Student: What is the target, and where does the binder sit?

Tutor: It is a TIGR00153 family protein from Chromatiaceae. The modelled site is helical, with small alanines such as A31, A124 and A131 lying among charged and polar side chains.

Student: Here is the target sequence: MKSTNPIGALFGRSPFKPMQEHMRFVNDCVAQTPLLFEALIAGDPDSLETIKTTIFAWEDRANGLKHQIRLHLPRSLFMPVDRRDLLDLLDRQDAIADTAKDIASLLVQREIPVPLDLRDDLRALVLSCTAACAQAMAVIDELDELIETGFQGAEATRVEQMVEELDRRGRAADALGMALARSLFRQEDRMDPVTVIVWHQLIQWVGNLADGAEKVGDHLLPLIAR

The starting binder is this nanobody: QVQLQESGGGLVQPGGSLRLSCAASGDTSSIHEVGWYRQAPGHQRELVAVKLIYGGPDYTESVKGRFTISRDNARKMVYLQMNSLKPEDTAVYYCNADALYYYGPSLRLKKYWGQGTQVTVSS

Folding the sequences together gives this model.
Amino acid sequence: MKSTNPIGALFGRSPFKPMQEHMRFVNDCVAQTPLLFEALIAGDPDSLETIKTTIFAWEDRANGLKHQIRLHLPRSLFMPVDRRDLLDLLDRQDAIADTAKDIASLLVQREIPVPLDLRDDLRALVLSCTAACAQAMAVIDELDELIETGFQGAEATRVEQMVEELDRRGRAADALGMALARSLFRQEDRMDPVTVIVWHQLIQWVGNLADGAEKVGDHLLPLIAR
Amino acid sequence: QVQLQESGGGLVQPGGSLRLSCAASGDTSSIHEVGWYRQAPGHQRELVAVKLIYGGPDYTESVKGRFTISRDNARKMVYLQMNSLKPEDTAVYYCNADALYYYGPSLRLKKYWGQGTQVTVSS
Repeated sequence: MKSTNPIGALFGRSPFKPMQEHMRFVNDCVAQTPLLFEALIAGDPDSLETIKTTIFAWEDRANGLKHQIRLHLPRSLFMPVDRRDLLDLLDRQDAIADTAKDIASLLVQREIPVPLDLRDDLRALVLSCTAACAQAMAVIDELDELIETGFQGAEATRVEQMVEELDRRGRAADALGMALARSLFRQEDRMDPVTVIVWHQLIQWVGNLADGAEKVGDHLLPLIAR
Repeated sequence: QVQLQESGGGLVQPGGSLRLSCAASGDTSSIHEVGWYRQAPGHQRELVAVKLIYGGPDYTESVKGRFTISRDNARKMVYLQMNSLKPEDTAVYYCNADALYYYGPSLRLKKYWGQGTQVTVSS
């Protein structure tokens, strides 16, 4: 019996505490992706399966919390924040975990060799994308103070700068994805065509982690702007 | 823990050049991005140049074509070559390193900063 939602407390309570917890689950999910790709590079299918199971568990926890937030979010907030904007932000956060789940699912369904020449570029892309997700979590962590200051002043400026950094990280990830794709196609004569197609899909899905992080920041901006 | 120390600042005439150096020490294995920022009096700290460990550099628009960031991985050094300096480049320049590391199941981004080095461009 859960009769009290996280936002139903008295004045001073942020409606964003459940959103922040959701983003933490999402980031814990994404945090497994560097480990997943190291297992892939090492050719260790037992570790791949274990890490995939962990990613699926975090995604499931995030999904469950999303449903609880939807059930308990008040119809009217006592702040200049539209309920619809919060639910849109929640959907953008949840999509990141869905992408991590898709990546993990692909890697356990089909063992994909990682050419020596591509390993460093792959590591760079994965780390750049997970850094973008960590930055998105840092942005979401600021929501409590942002509400307390009324979405104005130095805190709003700081959050806007953090979102600008997130956008820069997204462009950096795009550049890394393009470089990795270029390296892949230079080696295509030495690879089975289906393997090249699967690799291209994988590069796109990893890049989508950073795109997802950017979309979290983009959906936060309407909350800052009047 | 990562420690950063800048050097190479000073006074230079407009049109001149300076090379800033940044020595990194400590546990540098978690660093995925390095950069240079600057802060003029009365302004907020702004990005000048950034370089991903495995990527190409990026620059703020006002310094493109004049500044070059580079790394020497073996010596754990980051450089900023500043050419065609202008009075508006006058600022304290800070070396930055961004690290990713795990706190339990969570992945955290931590930013490290040097103490800064003064660059003054005046006749």

How should I read the results?

Tutor: All structures and binding outcomes here are computed, with no affinity measurements behind them. Numbering runs sequentially along each chain, without an antibody scheme. Every swap is in the binder, and each mutant is compared with the current lead, the best design so far.

Student: What does L52→I in CDR2 do?

Tutor: Predicted binding is improved, making this the current lead. Leucine only grazes the target's A172 and L176, and isoleucine also brushes S128. Its branching may fit better, though such light contacts explain little.

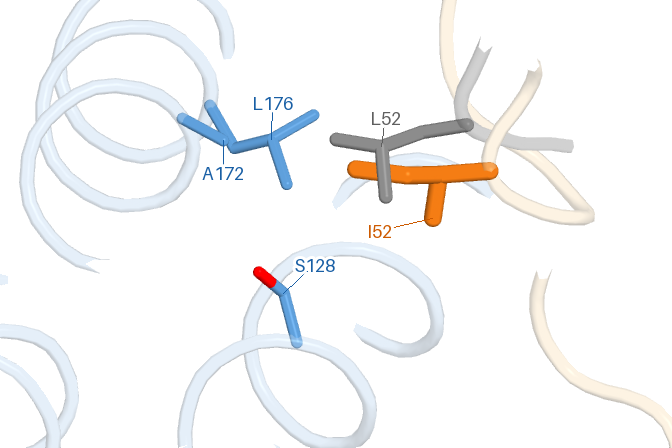
L52→I beside target S128, A172 and L176, with the old side chain gray, the new one orange and target residues blue. In every panel, a dashed line is a polar contact in that particular model; some don't hold up in repeat predictions, and the text doesn't count them.

Student: And P105→L + S106→H in CDR3?

Tutor: The pair is predicted to be deleterious. Proline rests against the target's D28 and W58, whereas leucine merely skims A31 and Q32. Histidine keeps serine's hydrogen bond to D28, so I suspect the lost proline packing, but the swaps aren't separated.

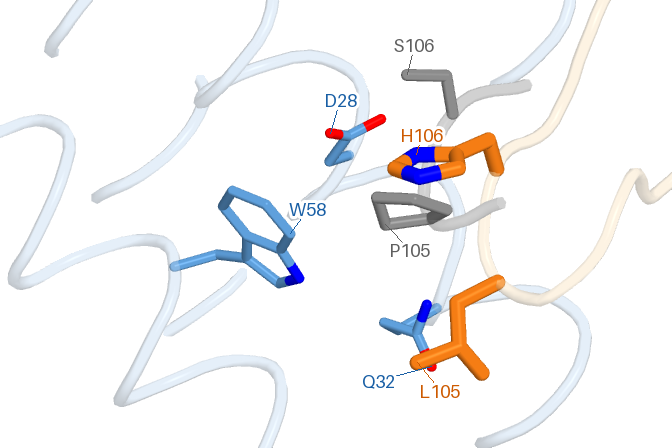
P105→L + S106→H with target D28, Q32 and W58.

Student: What about Y54→A in CDR2?

Tutor: Predicted binding is essentially unchanged, so the current lead stays. Tyrosine lies against the target's D120, R123 and A124, while alanine hardly reaches D120 and A124. The ring apparently adds little overall.

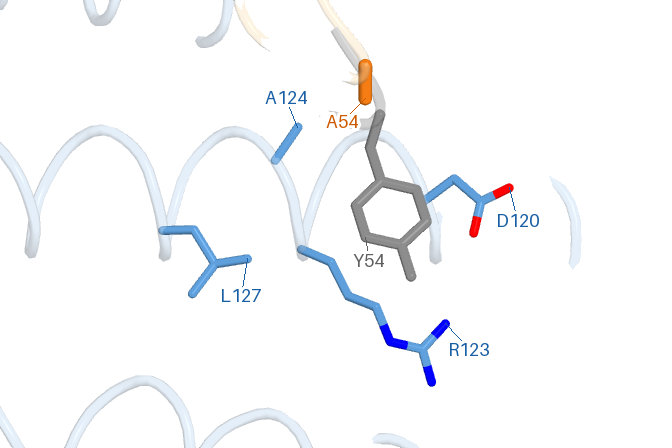
Y54→A with target D120, R123, A124 and L127.

Student: And Y54→L?

Tutor: That swap is predicted to be beneficial and joins I52 in the current lead. Leucine keeps the packing with target R123 and A124. A medium-sized nonpolar side chain may suit alanine's methyl and arginine's hydrocarbon stem better than a ring does.

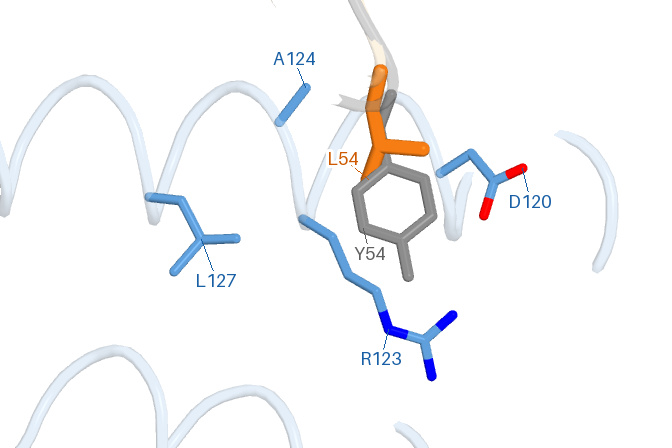
Y54→L with target D120, R123, A124 and L127.

Student: How does E33→I in CDR1 fare?

Tutor: Predicted binding is sharply reduced. Glutamate forms salt bridges with the target's R168 and R169, which isoleucine cannot do. The mutant has no reliable placement on the target, suggesting that this charge pairing anchors the binder.

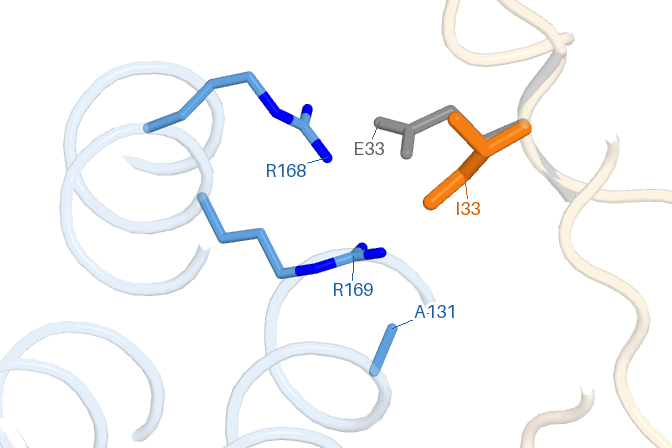
E33→I overlaid on the earlier design's pose, with target A131, R168 and R169.

Student: What happens with K111→Y in CDR3?

Tutor: It is predicted to be roughly neutral and isn't kept. Lysine pairs with the target's E165 but sits near the like-charged R169. Tyrosine instead hydrogen-bonds to Q135 and R169, while binder E33 now lies near the like-charged E165. Gains and losses may cancel.

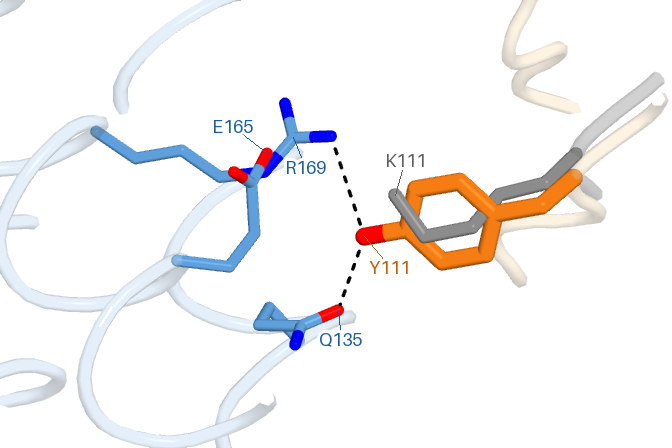
K111→Y with target Q135, E165 and R169.

Student: What about E33→T + S106→N?

Tutor: The combination is predicted to be strongly deleterious, and the complex cannot be modelled with confidence. Threonine lacks the charge to pair with target R168 and R169, which echoes the isoleucine result. Replacing the serine that bonds to target D28 could also contribute.

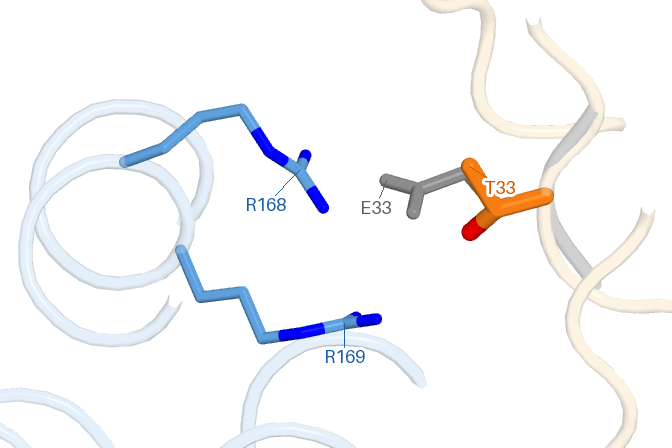
E33→T overlaid on the earlier design's pose, with target R168 and R169.

Student: And H32→F + K111→Y, spanning CDR1 and CDR3?

Tutor: Predicted binding is improved, and both swaps enter the current lead. Phenylalanine sits against target A131 as histidine does, and tyrosine again bonds to Q135 and R169. Since K111→Y alone is about neutral, the gain seems to need F32, perhaps because a less polar ring suits alanine. The two may still cooperate.

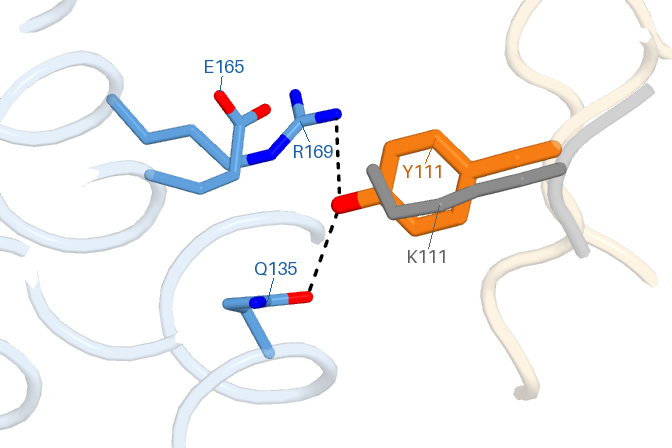
K111→Y with target Q135, E165 and R169.

Student: What does L54→N do?

Tutor: It reduces predicted binding. In the current lead, leucine covers the target's D120, R123 and A124, but asparagine retains only D120. Binder L47 also loses contact with target R168. The side chains are similar in size, so polarity is a plausible cause.

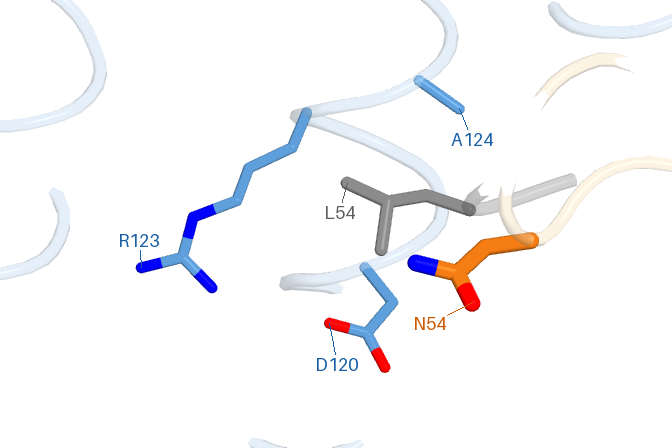
L54→N with target D120, R123 and A124.

Student: And Y111→D?

Tutor: This one is predicted to be deleterious. Tyrosine's hydrogen bonds to target Q135 and R169 vanish, and aspartate finds no lasting partner. It is probably too short, and nearby target E165 may repel it.

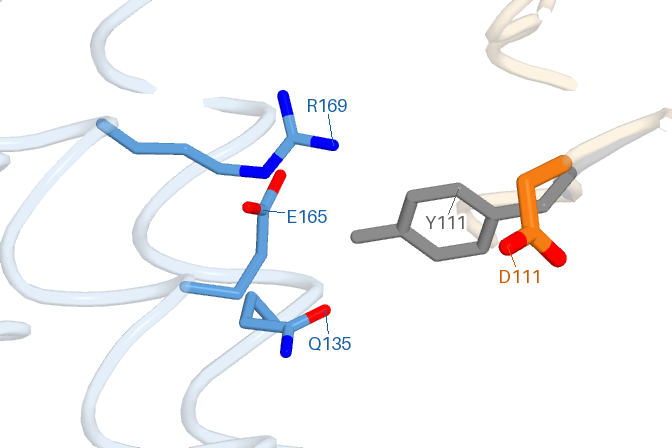
Y111→D with target Q135, E165 and R169.

Student: How about I52→D + L54→V?

Tutor: Together they reduce predicted binding. Isoleucine now nestles against the target's A124 and L176, while aspartate keeps only L176. Valine touches D120, D121 and A124 but gives up R123. Placing a charge against leucine could be costly, though either swap may be responsible.

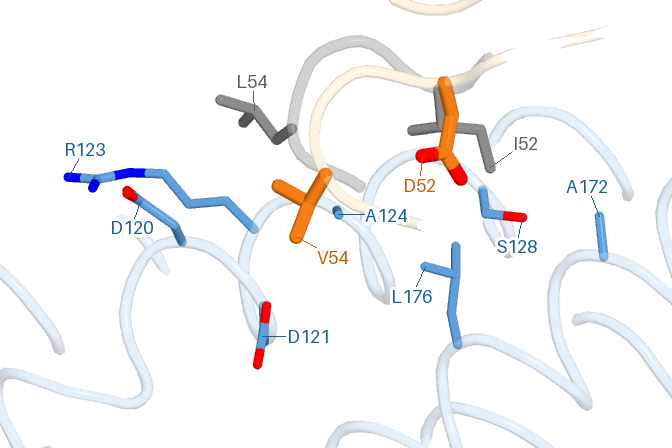
I52→D + L54→V with target D120, D121, R123, A124, S128, A172 and L176.

Student: What comes of F32→Q?

Tutor: Predicted binding is reduced. The ring's contact with target A131 is lost, glutamine only brushes L127, and packing shifts elsewhere in the interface. A flexible polar side chain seems a poor cover for this nonpolar spot.

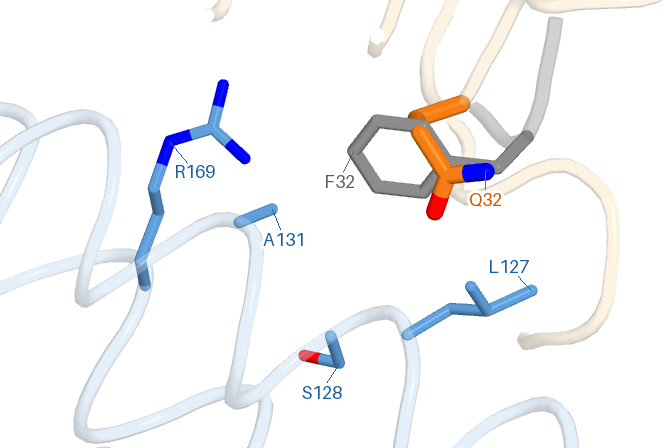
F32→Q with target L127, S128, A131 and R169.

Student: And I52→K?

Tutor: The swap is predicted to be severely deleterious, and no trustworthy bound arrangement emerges. Isoleucine's neighbours, target A124 and L176, offer nothing to offset a charge, so lysine is probably hard to accommodate.

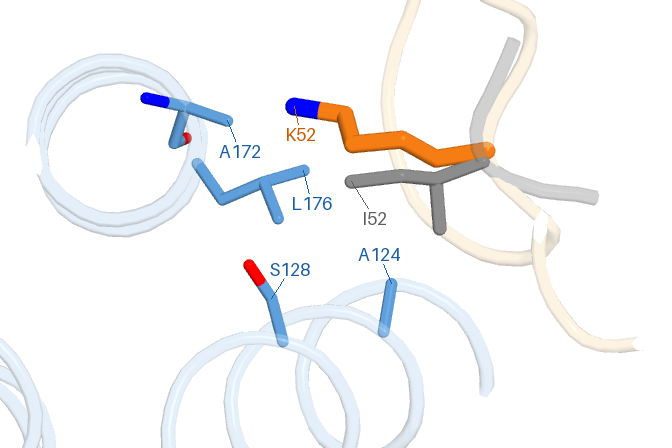
I52→K overlaid on the earlier design's pose, with target A124, S128, A172 and L176.

Student: What about L100→W in CDR3?

Tutor: Predicted binding is greatly reduced. Leucine sits on target A131, whereas tryptophan lies against L127. Binder L109 also moves from the target's Q135 and R169 to A131 and A134. The large ring may not fit, forcing the loop to rearrange.

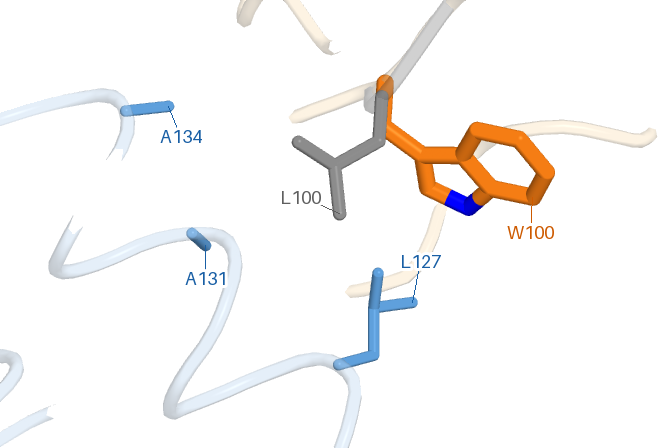
L100→W with target L127, A131 and A134.

Student: And L107→S in the same loop?

Tutor: It is predicted to be highly deleterious. The backbone hydrogen bond to target N27 survives, and serine adds its own, but leucine's packing with A31 and T130 disappears. Binder Y102 also loses its bond to the backbone of target A31. The new polar contact apparently cannot replace the nonpolar bulk.

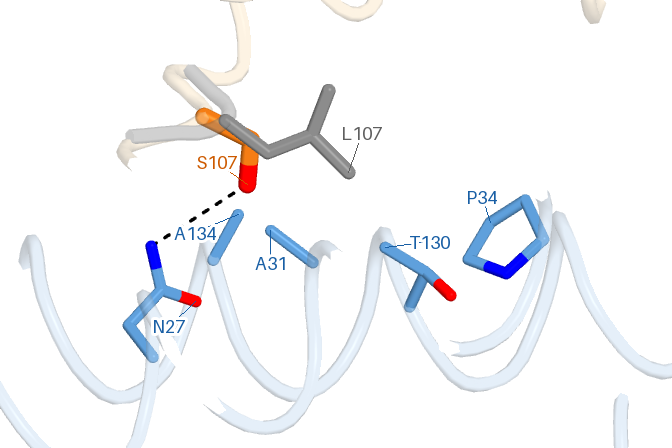
L107→S with target N27, A31, P34, T130 and A134.

Student: How does L54→R + P105→Q turn out?

Tutor: Predicted binding is much reduced. Arginine gains salt bridges to the target's D120 and D121 but loses leucine's contact with R123. Glutamine only skims the area around target D28 and W58, where proline sits closely. Neither swap can be blamed alone, but new salt bridges don't guarantee a gain.

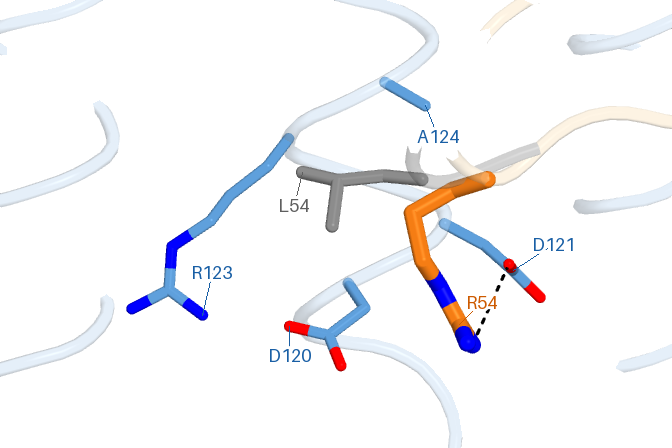
L54→R with target D120, D121, R123 and A124.

Student: What does Y102→H in CDR3 do?

Tutor: It is predicted to be deleterious. Tyrosine hydrogen-bonds to the backbone of target A31 and leans on A31 and L35. Histidine makes only faint contact with A31, probably because it lacks the reach for either job.

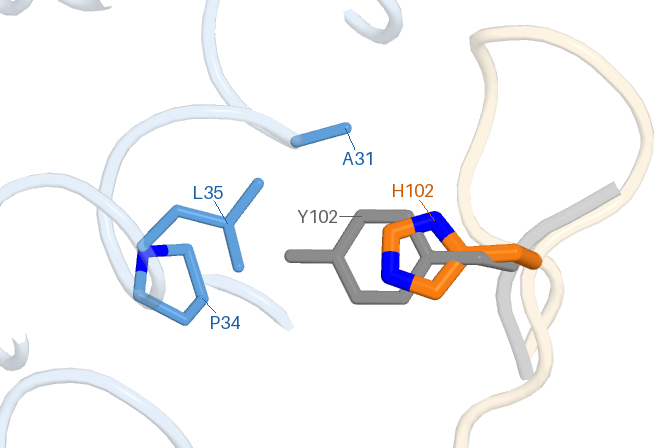
Y102→H with target A31, P34 and L35.

Student: Which design is best overall?

Tutor: The one carrying H32→F + L52→I + Y54→L + K111→Y. Its predicted binding is greatly improved over the start, and its interface is modelled confidently.

Its sequence is: QVQLQESGGGLVQPGGSLRLSCAASGDTSSIFEVGWYRQAPGHQRELVAVKIILGGPDYTESVKGRFTISRDNARKMVYLQMNSLKPEDTAVYYCNADALYYYGPSLRLKYYWGQGTQVTVSS

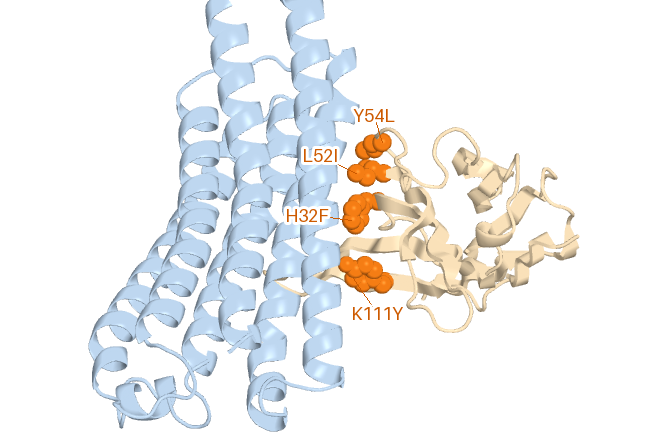
The final complex, with the target pale blue, the binder pale orange and side chains that differ from the start as orange spheres.

Student: So what does this target want from a binder?

Tutor: The predictions favor an acidic anchor amid well-fitted nonpolar side chains. Binder E33 pairs with target R168 and R169, and binder D98 also pairs with R169, though its importance is untested.

Around that anchor, they favor the binder's F32 and L100 against target A131, I52 against A124 and L176, L54 against R123 and A124, and L107 against A31 and T130. Binder Y102 supplies both packing and a hydrogen bond at target A31. Binder P105 seems worth keeping beside target W58, although it is only replaced alongside other swaps. At binder position 111, tyrosine and lysine both serve, with tyrosine retained in company with F32.

The predictions argue against removing the charge at binder position 33, putting charge at 52, shortening 102 or 111, or enlarging 100 to tryptophan. They also disfavor trading the nonpolar side chains at 32, 54 and 107 for polar ones, even when a new hydrogen bond or salt bridge appears.